A tyrosine on one of the target's helices stands out in a site that also takes in leucines, isoleucines and charged residues across helices, strands and loops. The target is a BMC domain-containing protein from Clostridium, possibly just one domain of it, and the binder is a helical minibinder of 92 residues.

Target sequence: MNKSIGIIETLGYTAALIAADMMLKMAYVDIVKIETIGSGLVSTIIEGDIESVKVALEVGAEAARSSGELIGIHSIAKPLLDLKHEVL

Starting binder: SKEYEEKAIKIILILLDLLMEVAGKSKDKLRKLYSVLVKNKGELDKVISSGDMEALKKWLIEVVEKKLIDILTEEEVKIVKEGIEEVFEEYN

Predicted complex (target, then binder):
């Protein structure tokens, strides 16, 4: 429940798929959601221990960079309940 | 053109959610699923760029039937195919 969250943002769904594949392969994280945020921008949300999330974002970003366009990565250690609920 | 590219991507992401749900908690299945999609991304990009929703639907069904046969059971394939039909009815 209070797992850390990682977010990787890419231009295009292809980079998101490649990042997700690498993150699942190389780190102990779960993929919570992959969603479009408009105009080809895709957000992939992962969760796990903060250390696992950081490793995942590193390998995912490298994969996204080499095969597409990486916009950014973010991590949130043990996010507040309001952040999860305010995705209303 | 931009409108239905965004529509097609949204449909694909909804179907990815369905596939993840059907694959369940098996990380091995999930990893294999993403691997198949990555291997076929060039063809998918082409179909999305065409703007042909019927071609996209046919391609997705073909992937489920022919490229995911080692990952999904017959029942799971049936569920996913029904989900594809529903999504395309709703978004057309």
């Amino acid at each position: 429940m209070n797992k850390s969250i990682g977010i990787i943002e890419t231009l295009g769904y292809t980079a998101a798929l490649i990042a997700a594949d690498m993150m699942l392969k190389m780190a102990y994280v779960d993929i919570v959601k992959i969603e479009t945020i408009g105009s080809g921008l895709v957000s992939t949300i992962i969760e796990g221990d903060i250390e696992s999330v950081k490793v995942a974002l590193e390998v995912g970003a490298e994969a996204a960079r080499s095969s597409g366009e990486l916009i950014g990565i973010h991590s949130i250690a043990k996010p507040l309940l309001d952040l999860k609920h305010e995705v209303l | 053109s931009k409108e239905y590219e965004e529509k097609a991507i949204k449909i694909i992401l909804i179907l990815l959610d369905l596939l993840m749900e059907v694959a369940g908690k098996s990380k091995d299945k999930l990893r294999k699923l993403y691997s198949v999609l990555v291997k076929n991304k060039g063809e998918l990009d082409k179909v999305i760029s065409s703007g042909d929703m019927e071609a996209l639907k046919k391609w997705l069904i073909e992937v489920v039937e022919k490229k995911l046969i080692d990952i999904l059971t017959e029942e799971e394939v049936k569920i996913v195919k029904e989900g594809i039909e529903e999504v395309f009815e709703e978004y057309n």

All structures and binding changes here are computed, and none is measured in the lab. Each trial makes replacements in the working design, the best binder so far. At first this is the starting binder, which has no reliable modelled position on the target.

Does phenylalanine in place of both Lys41 (helix 2) and Val80 (helix 4) improve, impair or maintain binding?

Prediction: It likely impairs it. Neither version settles into a dependable pose, so no contacts explain the drop. The starting binder stays.

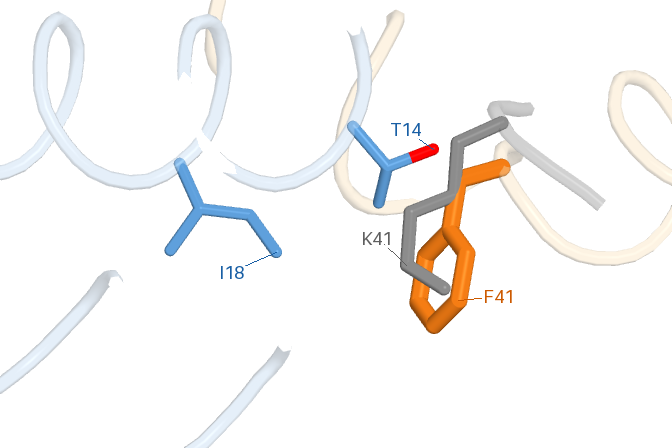
Phenylalanine in place of Lys41 with target Thr14 and Ile18, the old side chain gray, the new one orange and target residues blue. Here and below, any dashes link polar atoms that lie close in one sampled model; the text follows the consensus of the predictions, so the two can differ.

What affinity change is expected with lysine in place of Leu30 and tryptophan in place of Tyr34, both in helix 2?

Prediction: None to speak of. Contacts do emerge: Lys30 forms a salt bridge with target Asp30, while Trp34 lies against target Leu17, Ala20, Asp21, Leu24, Ile31 and Ile34 and hydrogen-bonds to the Leu17 backbone. They bring no clear advantage, and neither replacement is kept.

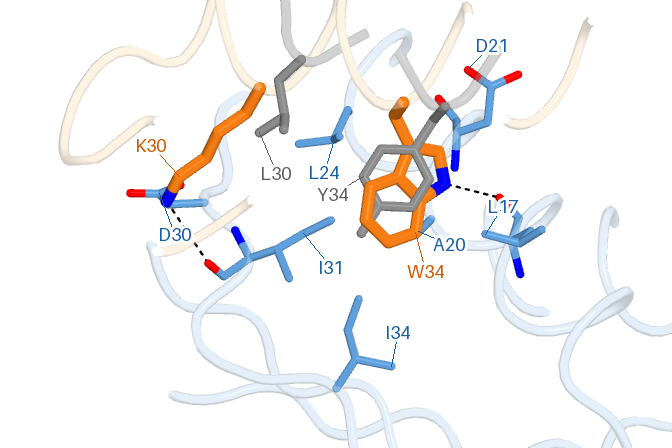
Tryptophan in place of Tyr34 and lysine in place of Leu30, with target Leu17, Leu24 and Asp30.

Are arginine in place of Lys27 (helix 2) and phenylalanine in place of Leu72 (a loop) worth making?

Prediction: Probably, yes; a large gain in binding is expected. The binder now has a defined pose. Arg27 hydrogen-bonds to the backbone of target Leu24, Ala27 and Val29 and rests against Tyr28. Arginine can reach several carbonyls at once, and Phe72 makes no lasting contact, so Arg27 is the likelier cause, though it is not tested alone. Both enter the working design.

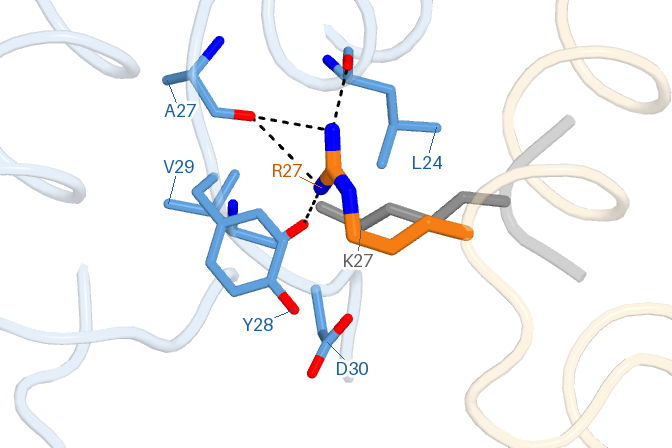
Arginine in place of Lys27, with target Leu24, Ala27, Tyr28 and Val29.

Might serine in place of Ile9 and phenylalanine in place of Leu13, both in helix 1, make a weaker binder?

Prediction: Yes, a weaker one. Ile9 packs against target Tyr13, which the small serine only grazes. Leu13 covers target Ile34, Glu35, Thr36 and Val42, whereas Phe13 keeps Ile34 and Val42 and turns toward Tyr13. New contacts from binder Glu6 and Tyr34 apparently fail to compensate, and the variant is dropped.

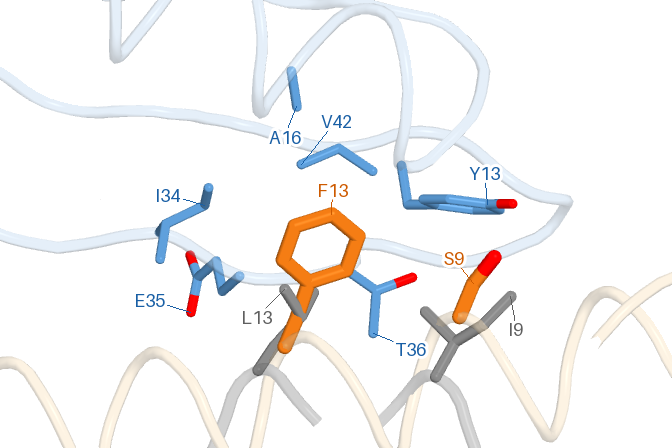
Phenylalanine in place of Leu13 and serine in place of Ile9, with target Tyr13, Ile34 and Val42.

Do histidine in place of Met20 (helix 1) and arginine in place of Val38 (helix 2) improve or worsen binding?

Prediction: Neither; they look neutral. The binder adopts a different pose. Position 20 trades target Ile31 for Asp21 and Lys25. Position 38 leaves target Leu17 and Asp21, keeps Ile18 and hydrogen-bonds to Ser66 and the Ala63 backbone. Polar contacts seem to offset lost nonpolar ones, and the working design stands.

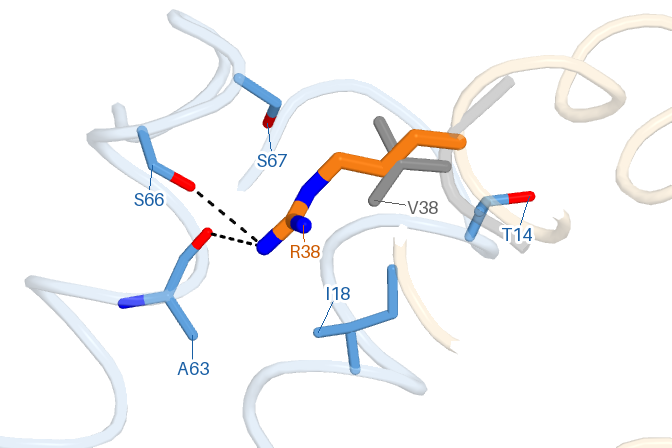
Arginine in place of Val38, the old binder laid onto the new pose, with target Ile18, Ala63 and Ser66.

With serine in place of Tyr34 and methionine in place of Ile48, both in helix 2, is the variant a poorer binder than the working design?

Prediction: Yes, much poorer. Tyr34 spreads over target Leu17, Ala20, Asp21 and Leu24, and Ile48 meets target Tyr13. The variant has no reliable pose and is discarded. Serine probably cannot fill the space of the ring, although Met48 may share the blame.

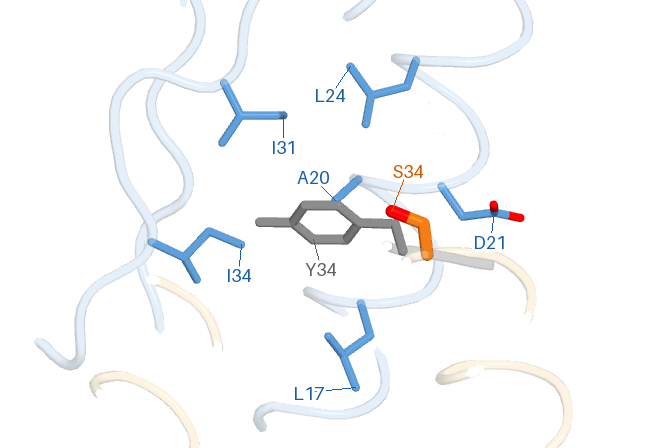
Serine in place of Tyr34, with target Leu17, Ala20, Asp21 and Leu24.

Do glutamate in place of Lys10 (helix 1) and arginine in place of Lys41 (helix 2) improve, impair or maintain binding?

Prediction: They likely improve it. Glu10 brushes target Thr36, where lysine makes no steady contact, and Arg41 lies against target Thr14 and Ile18 just as lysine does. These small differences do not explain the gain. Both replacements are carried forward.

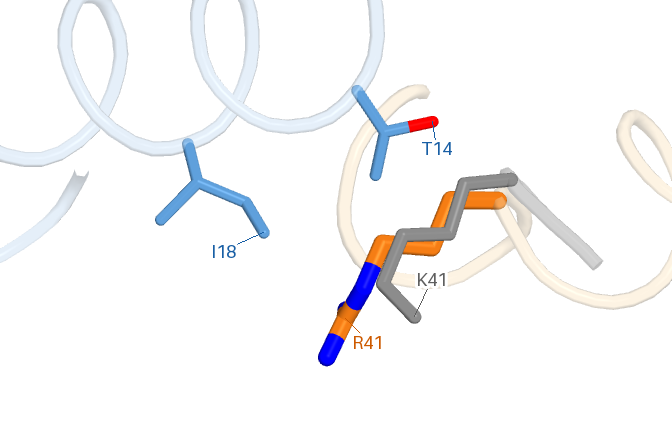
Arginine in place of Lys41, with target Thr14 and Ile18.

What affinity change is expected with glutamate in place of Asp17 (helix 1), methionine in place of Arg27 and leucine in place of Asp45 (both helix 2)?

Prediction: A large decrease. Asp17 only grazes target Lys33, but Arg27 bonds to the target backbone and Asp45 hydrogen-bonds to target Tyr13 and Thr14. Methionine and leucine side chains cannot make those bonds, which plausibly explains why the pose becomes uncertain. Nothing is kept.

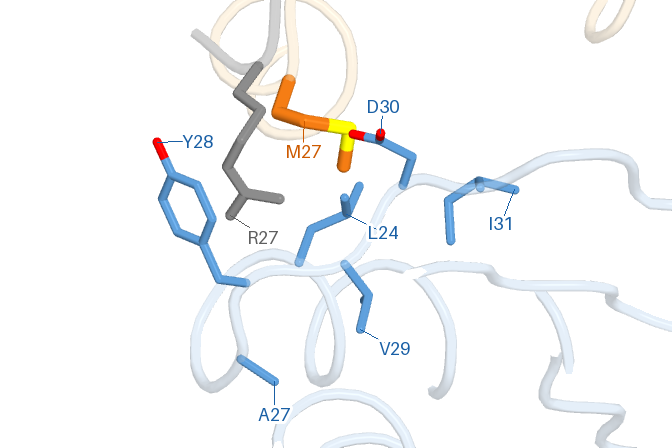
Methionine in place of Arg27, laid onto the earlier pose, with target Leu24, Ala27, Tyr28 and Val29.

In helix 2, are leucine in place of Tyr34, asparagine in place of Leu44 and phenylalanine in place of Asp45 worth making?

Prediction: Probably not; binding is expected to fall. Leu34 retains target Ala20, Asp21 and Leu24 but no longer reaches Leu17 or Ile34. Asn44 hardly meets target Tyr13, Phe45 loses both of the aspartate's hydrogen bonds, and binder Ile48 also leaves Tyr13. Fresh packing by binder Ile12, Leu13 and Leu30 seems insufficient, so the working design stays.

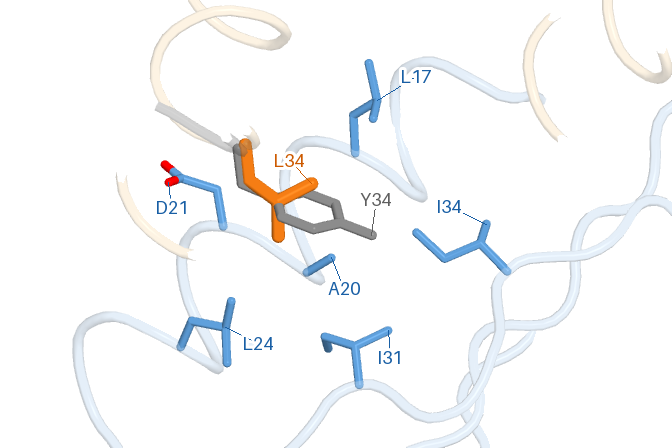
Leucine in place of Tyr34, with target Leu17, Ala20, Asp21 and Leu24.

Might valine in place of Glu10 (helix 1), with phenylalanine in place of both Arg31 and Leu37 (helix 2), make a weaker binder?

Prediction: Yes, far weaker. Glu10 lightly touches target Thr36, Arg31 lies along target Leu24, and Leu37 meets target Leu17. The variant cannot be placed with confidence and is dropped. Two rigid rings may crowd the target helix, but the cause is unresolved.

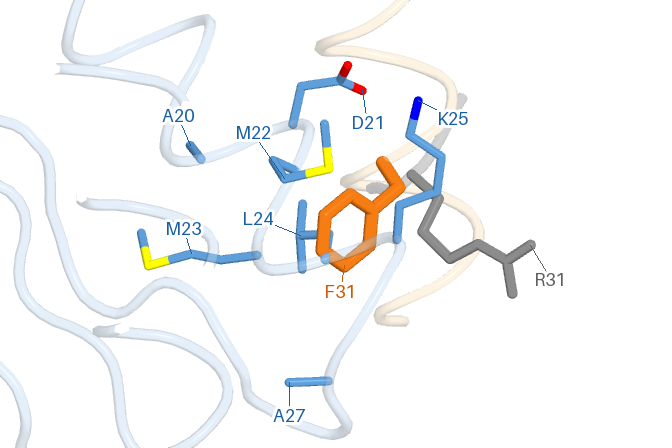
Phenylalanine in place of Arg31, laid onto the earlier pose, with target Asp21, Leu24 and Lys25.

Do lysine in place of Glu10 and glutamate in place of Leu13, both in helix 1, improve or worsen binding?

Prediction: They worsen it greatly. Lys10 loses the light touch on target Thr36, and Glu13 gives up target Ile34 while staying beside Glu35, a like charge. Binder Leu44, Asp45 and Ile48 all lose target Tyr13, though Ile12 gains it. An earlier working design tolerates Lys10, so Glu13 is the stronger suspect. Neither is kept.

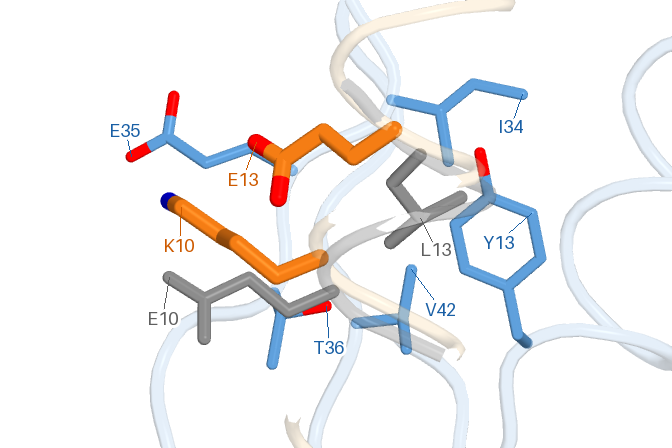
Glutamate in place of Leu13 and lysine in place of Glu10, with target Ile34, Glu35 and Thr36.

With isoleucine in place of Leu13 (helix 1) and tryptophan in place of Val38 (helix 2), is the variant a poorer binder?

Prediction: Yes, much poorer. Ile13 adds target Thr36 and Val42 to leucine's contacts, and binder Met20 and Arg31 also gain packing. Trp38, however, exchanges target Leu17 and Asp21 for Thr14, while binder Arg41 loses target Ile18 and Asp45 loses its bond to target Thr14. The large ring may displace these neighbors. The working design is unchanged.

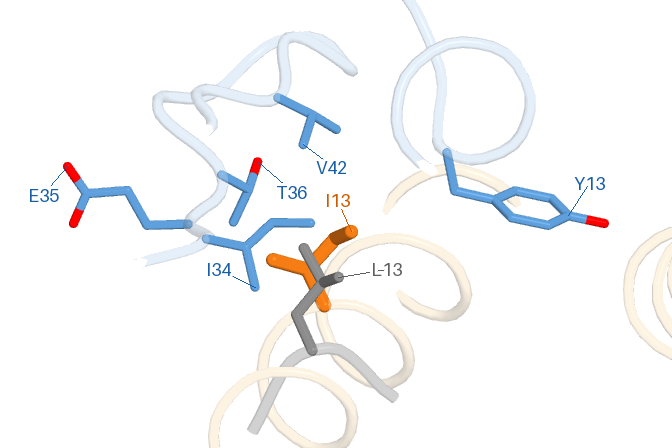
Isoleucine in place of Leu13, with target Ile34, Glu35, Thr36 and Val42.

Do leucine in place of Ile12 (helix 1), methionine in place of Leu37 and tyrosine in place of Asn40 (both helix 2) improve, impair or maintain binding?

Prediction: They likely improve it. Leu12 packs against target Tyr13, which isoleucine does not steadily reach. Met37 keeps the contact with target Leu17, and position 40 has no lasting contact either way. Binder Met20 gains target Lys33, while Tyr34 loses target Ile34. Fuller cover of Tyr13 is a plausible benefit, and all three are carried forward.

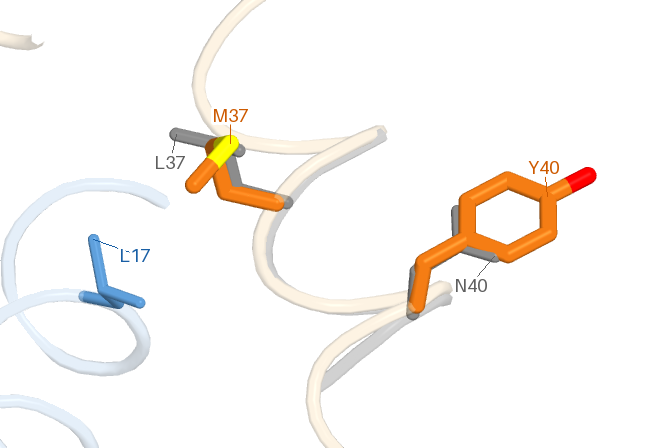
Methionine in place of Leu37 and tyrosine in place of Asn40, with target Leu17.

What affinity change is expected in helix 2 with lysine in place of both Leu30 and Arg31, and isoleucine in place of Leu44?

Prediction: An increase. Lys30 leaves target Leu24 to form a salt bridge with Asp30 and a hydrogen bond to the Ile31 backbone. Lys31 still meets target Leu24, and Ile44 still meets target Tyr13. The new charge pair is the likeliest reason, although Lys30 brings no gain alongside Trp34 in the unsettled starting binder. All three join the working design.

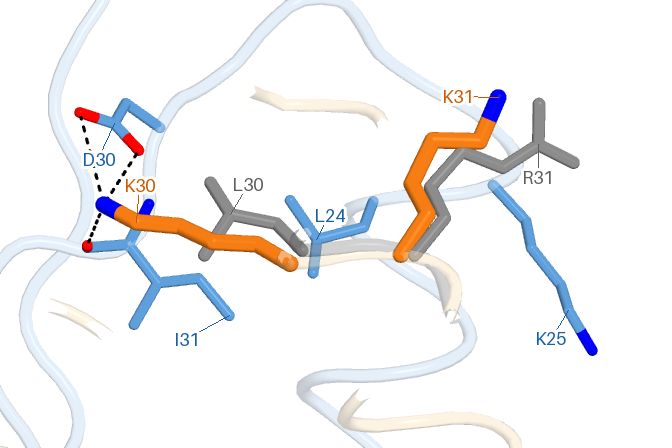
Lysine in place of Leu30 and Arg31, with target Leu24, Asp30 and Ile31.

Are tyrosine in place of Leu13, phenylalanine in place of Asp17 (both helix 1) and tryptophan in place of Asp45 (helix 2) worth making?

Prediction: Probably not; binding is expected to fall sharply. Asp17 by now forms a salt bridge with target Lys33 and bonds to the Ile34 backbone, and phenylalanine does neither. Trp45 keeps hold of target Tyr13 but loses Thr14. The binder's new Tyr13 reaches the target's Tyr13 and gives up Glu35, while binder Leu12 and Met20 lose packing. Rings seem poor substitutes for the aspartates, and none is kept.

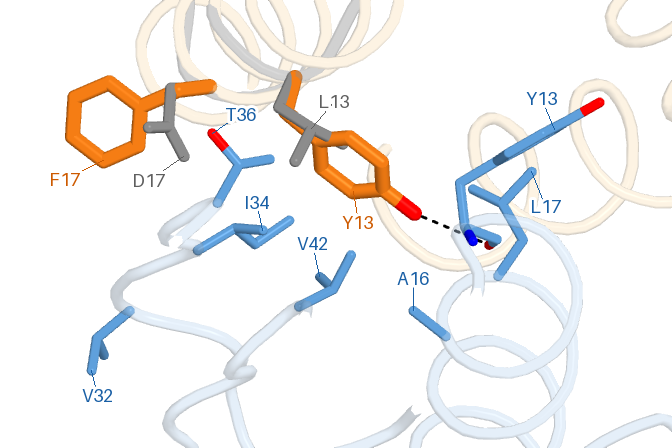
Tyrosine in place of Leu13 and phenylalanine in place of Asp17, with target Tyr13, Ile34 and Val42.

Might lysine in place of Arg41 and tryptophan in place of Asp45, both in helix 2, make a weaker binder?

Prediction: Yes, a weaker one. Arg41 only skims target Thr14 and Ile18, and Lys41 packs against Ile18. Trp45 merely grazes target Tyr13, so losing the aspartate's hydrogen bonds probably matters more. The working design stays.

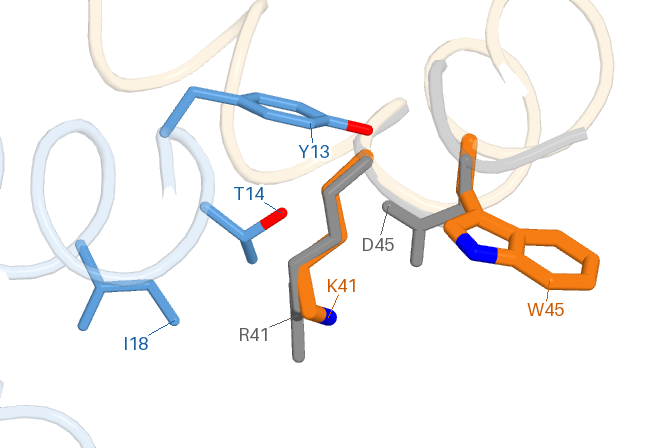
Lysine in place of Arg41 and tryptophan in place of Asp45, with target Tyr13, Thr14 and Ile18.

Do phenylalanine in place of Leu12 (helix 1), isoleucine in place of Lys30 and glycine in place of Lys31 (both helix 2) improve or worsen binding?

Prediction: They worsen it. Phe12 adds target Leu17 to its contact with Tyr13, but Ile30 trades lysine's polar bonds for packing on target Leu24, which Gly31 scarcely reaches. Glycine may also loosen the helix. Binder Asp17 loses target Lys33 and Ile34, and new bonds from Arg27 to target Asp30 and from Ser35 to target Asp21 apparently fall short. The variant is dropped.

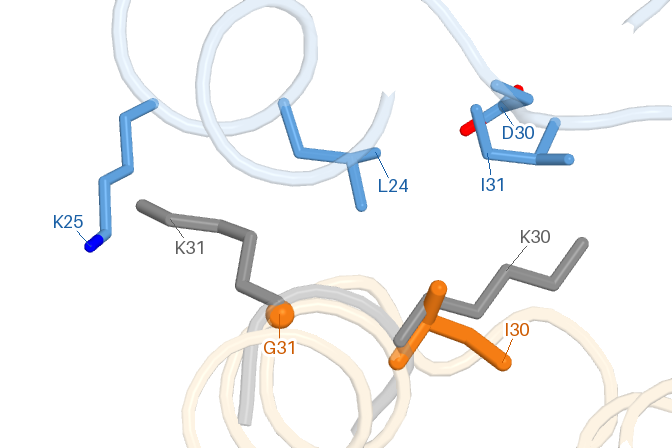
Isoleucine in place of Lys30 and glycine in place of Lys31, with target Leu24, Asp30 and Ile31.

The best design overall carries the replacements Glu10, Leu12, Arg27, Lys30, Lys31, Met37, Tyr40, Arg41, Ile44 and Phe72. It has a confidently modelled interface and is predicted to bind far better than the start.

Final binder: SKEYEEKAIEILLILLDLLMEVAGKSRDKKKKLYSVMVKYRGEIDKVISSGDMEALKKWLIEVVEKKLIDIFTEEEVKIVKEGIEEVFEEYN

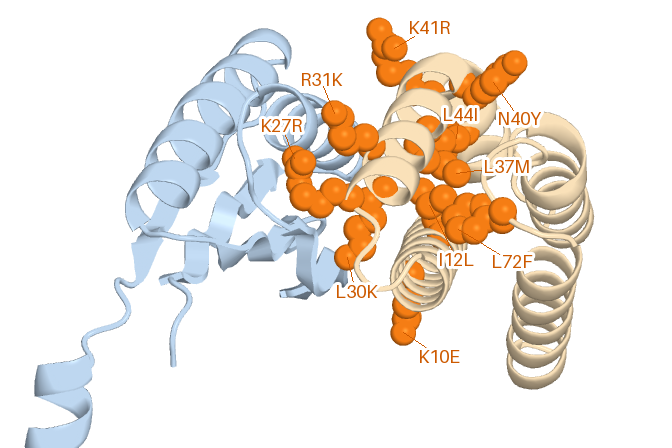
The whole final complex, target pale blue and binder pale orange, with side chains that differ from the start as orange spheres.

The predictions favor nonpolar packing bordered by specific polar bonds, though no replacement is tested alone. Binder Ile9, Leu12, Ile44 and Ile48 surround target Tyr13. Leu13, Leu16 and Met20 cover the target strand around Ile34, while Tyr34, Met37 and Val38 cover the target helix around Leu17. Among polar residues, the predictions favor arginine at binder position 27 for the target backbone, lysine at 30 for target Asp30, aspartate at 17 for target Lys33, and aspartate at 45 for target Tyr13 and Thr14.

They argue against shrinking the ring at binder position 34, adding bulky rings at 31, 37 or 38, and removing those polar partners. Every variant that replaces Leu13 or Asp45 is predicted to bind less well, so the predictions favor leaving both in place.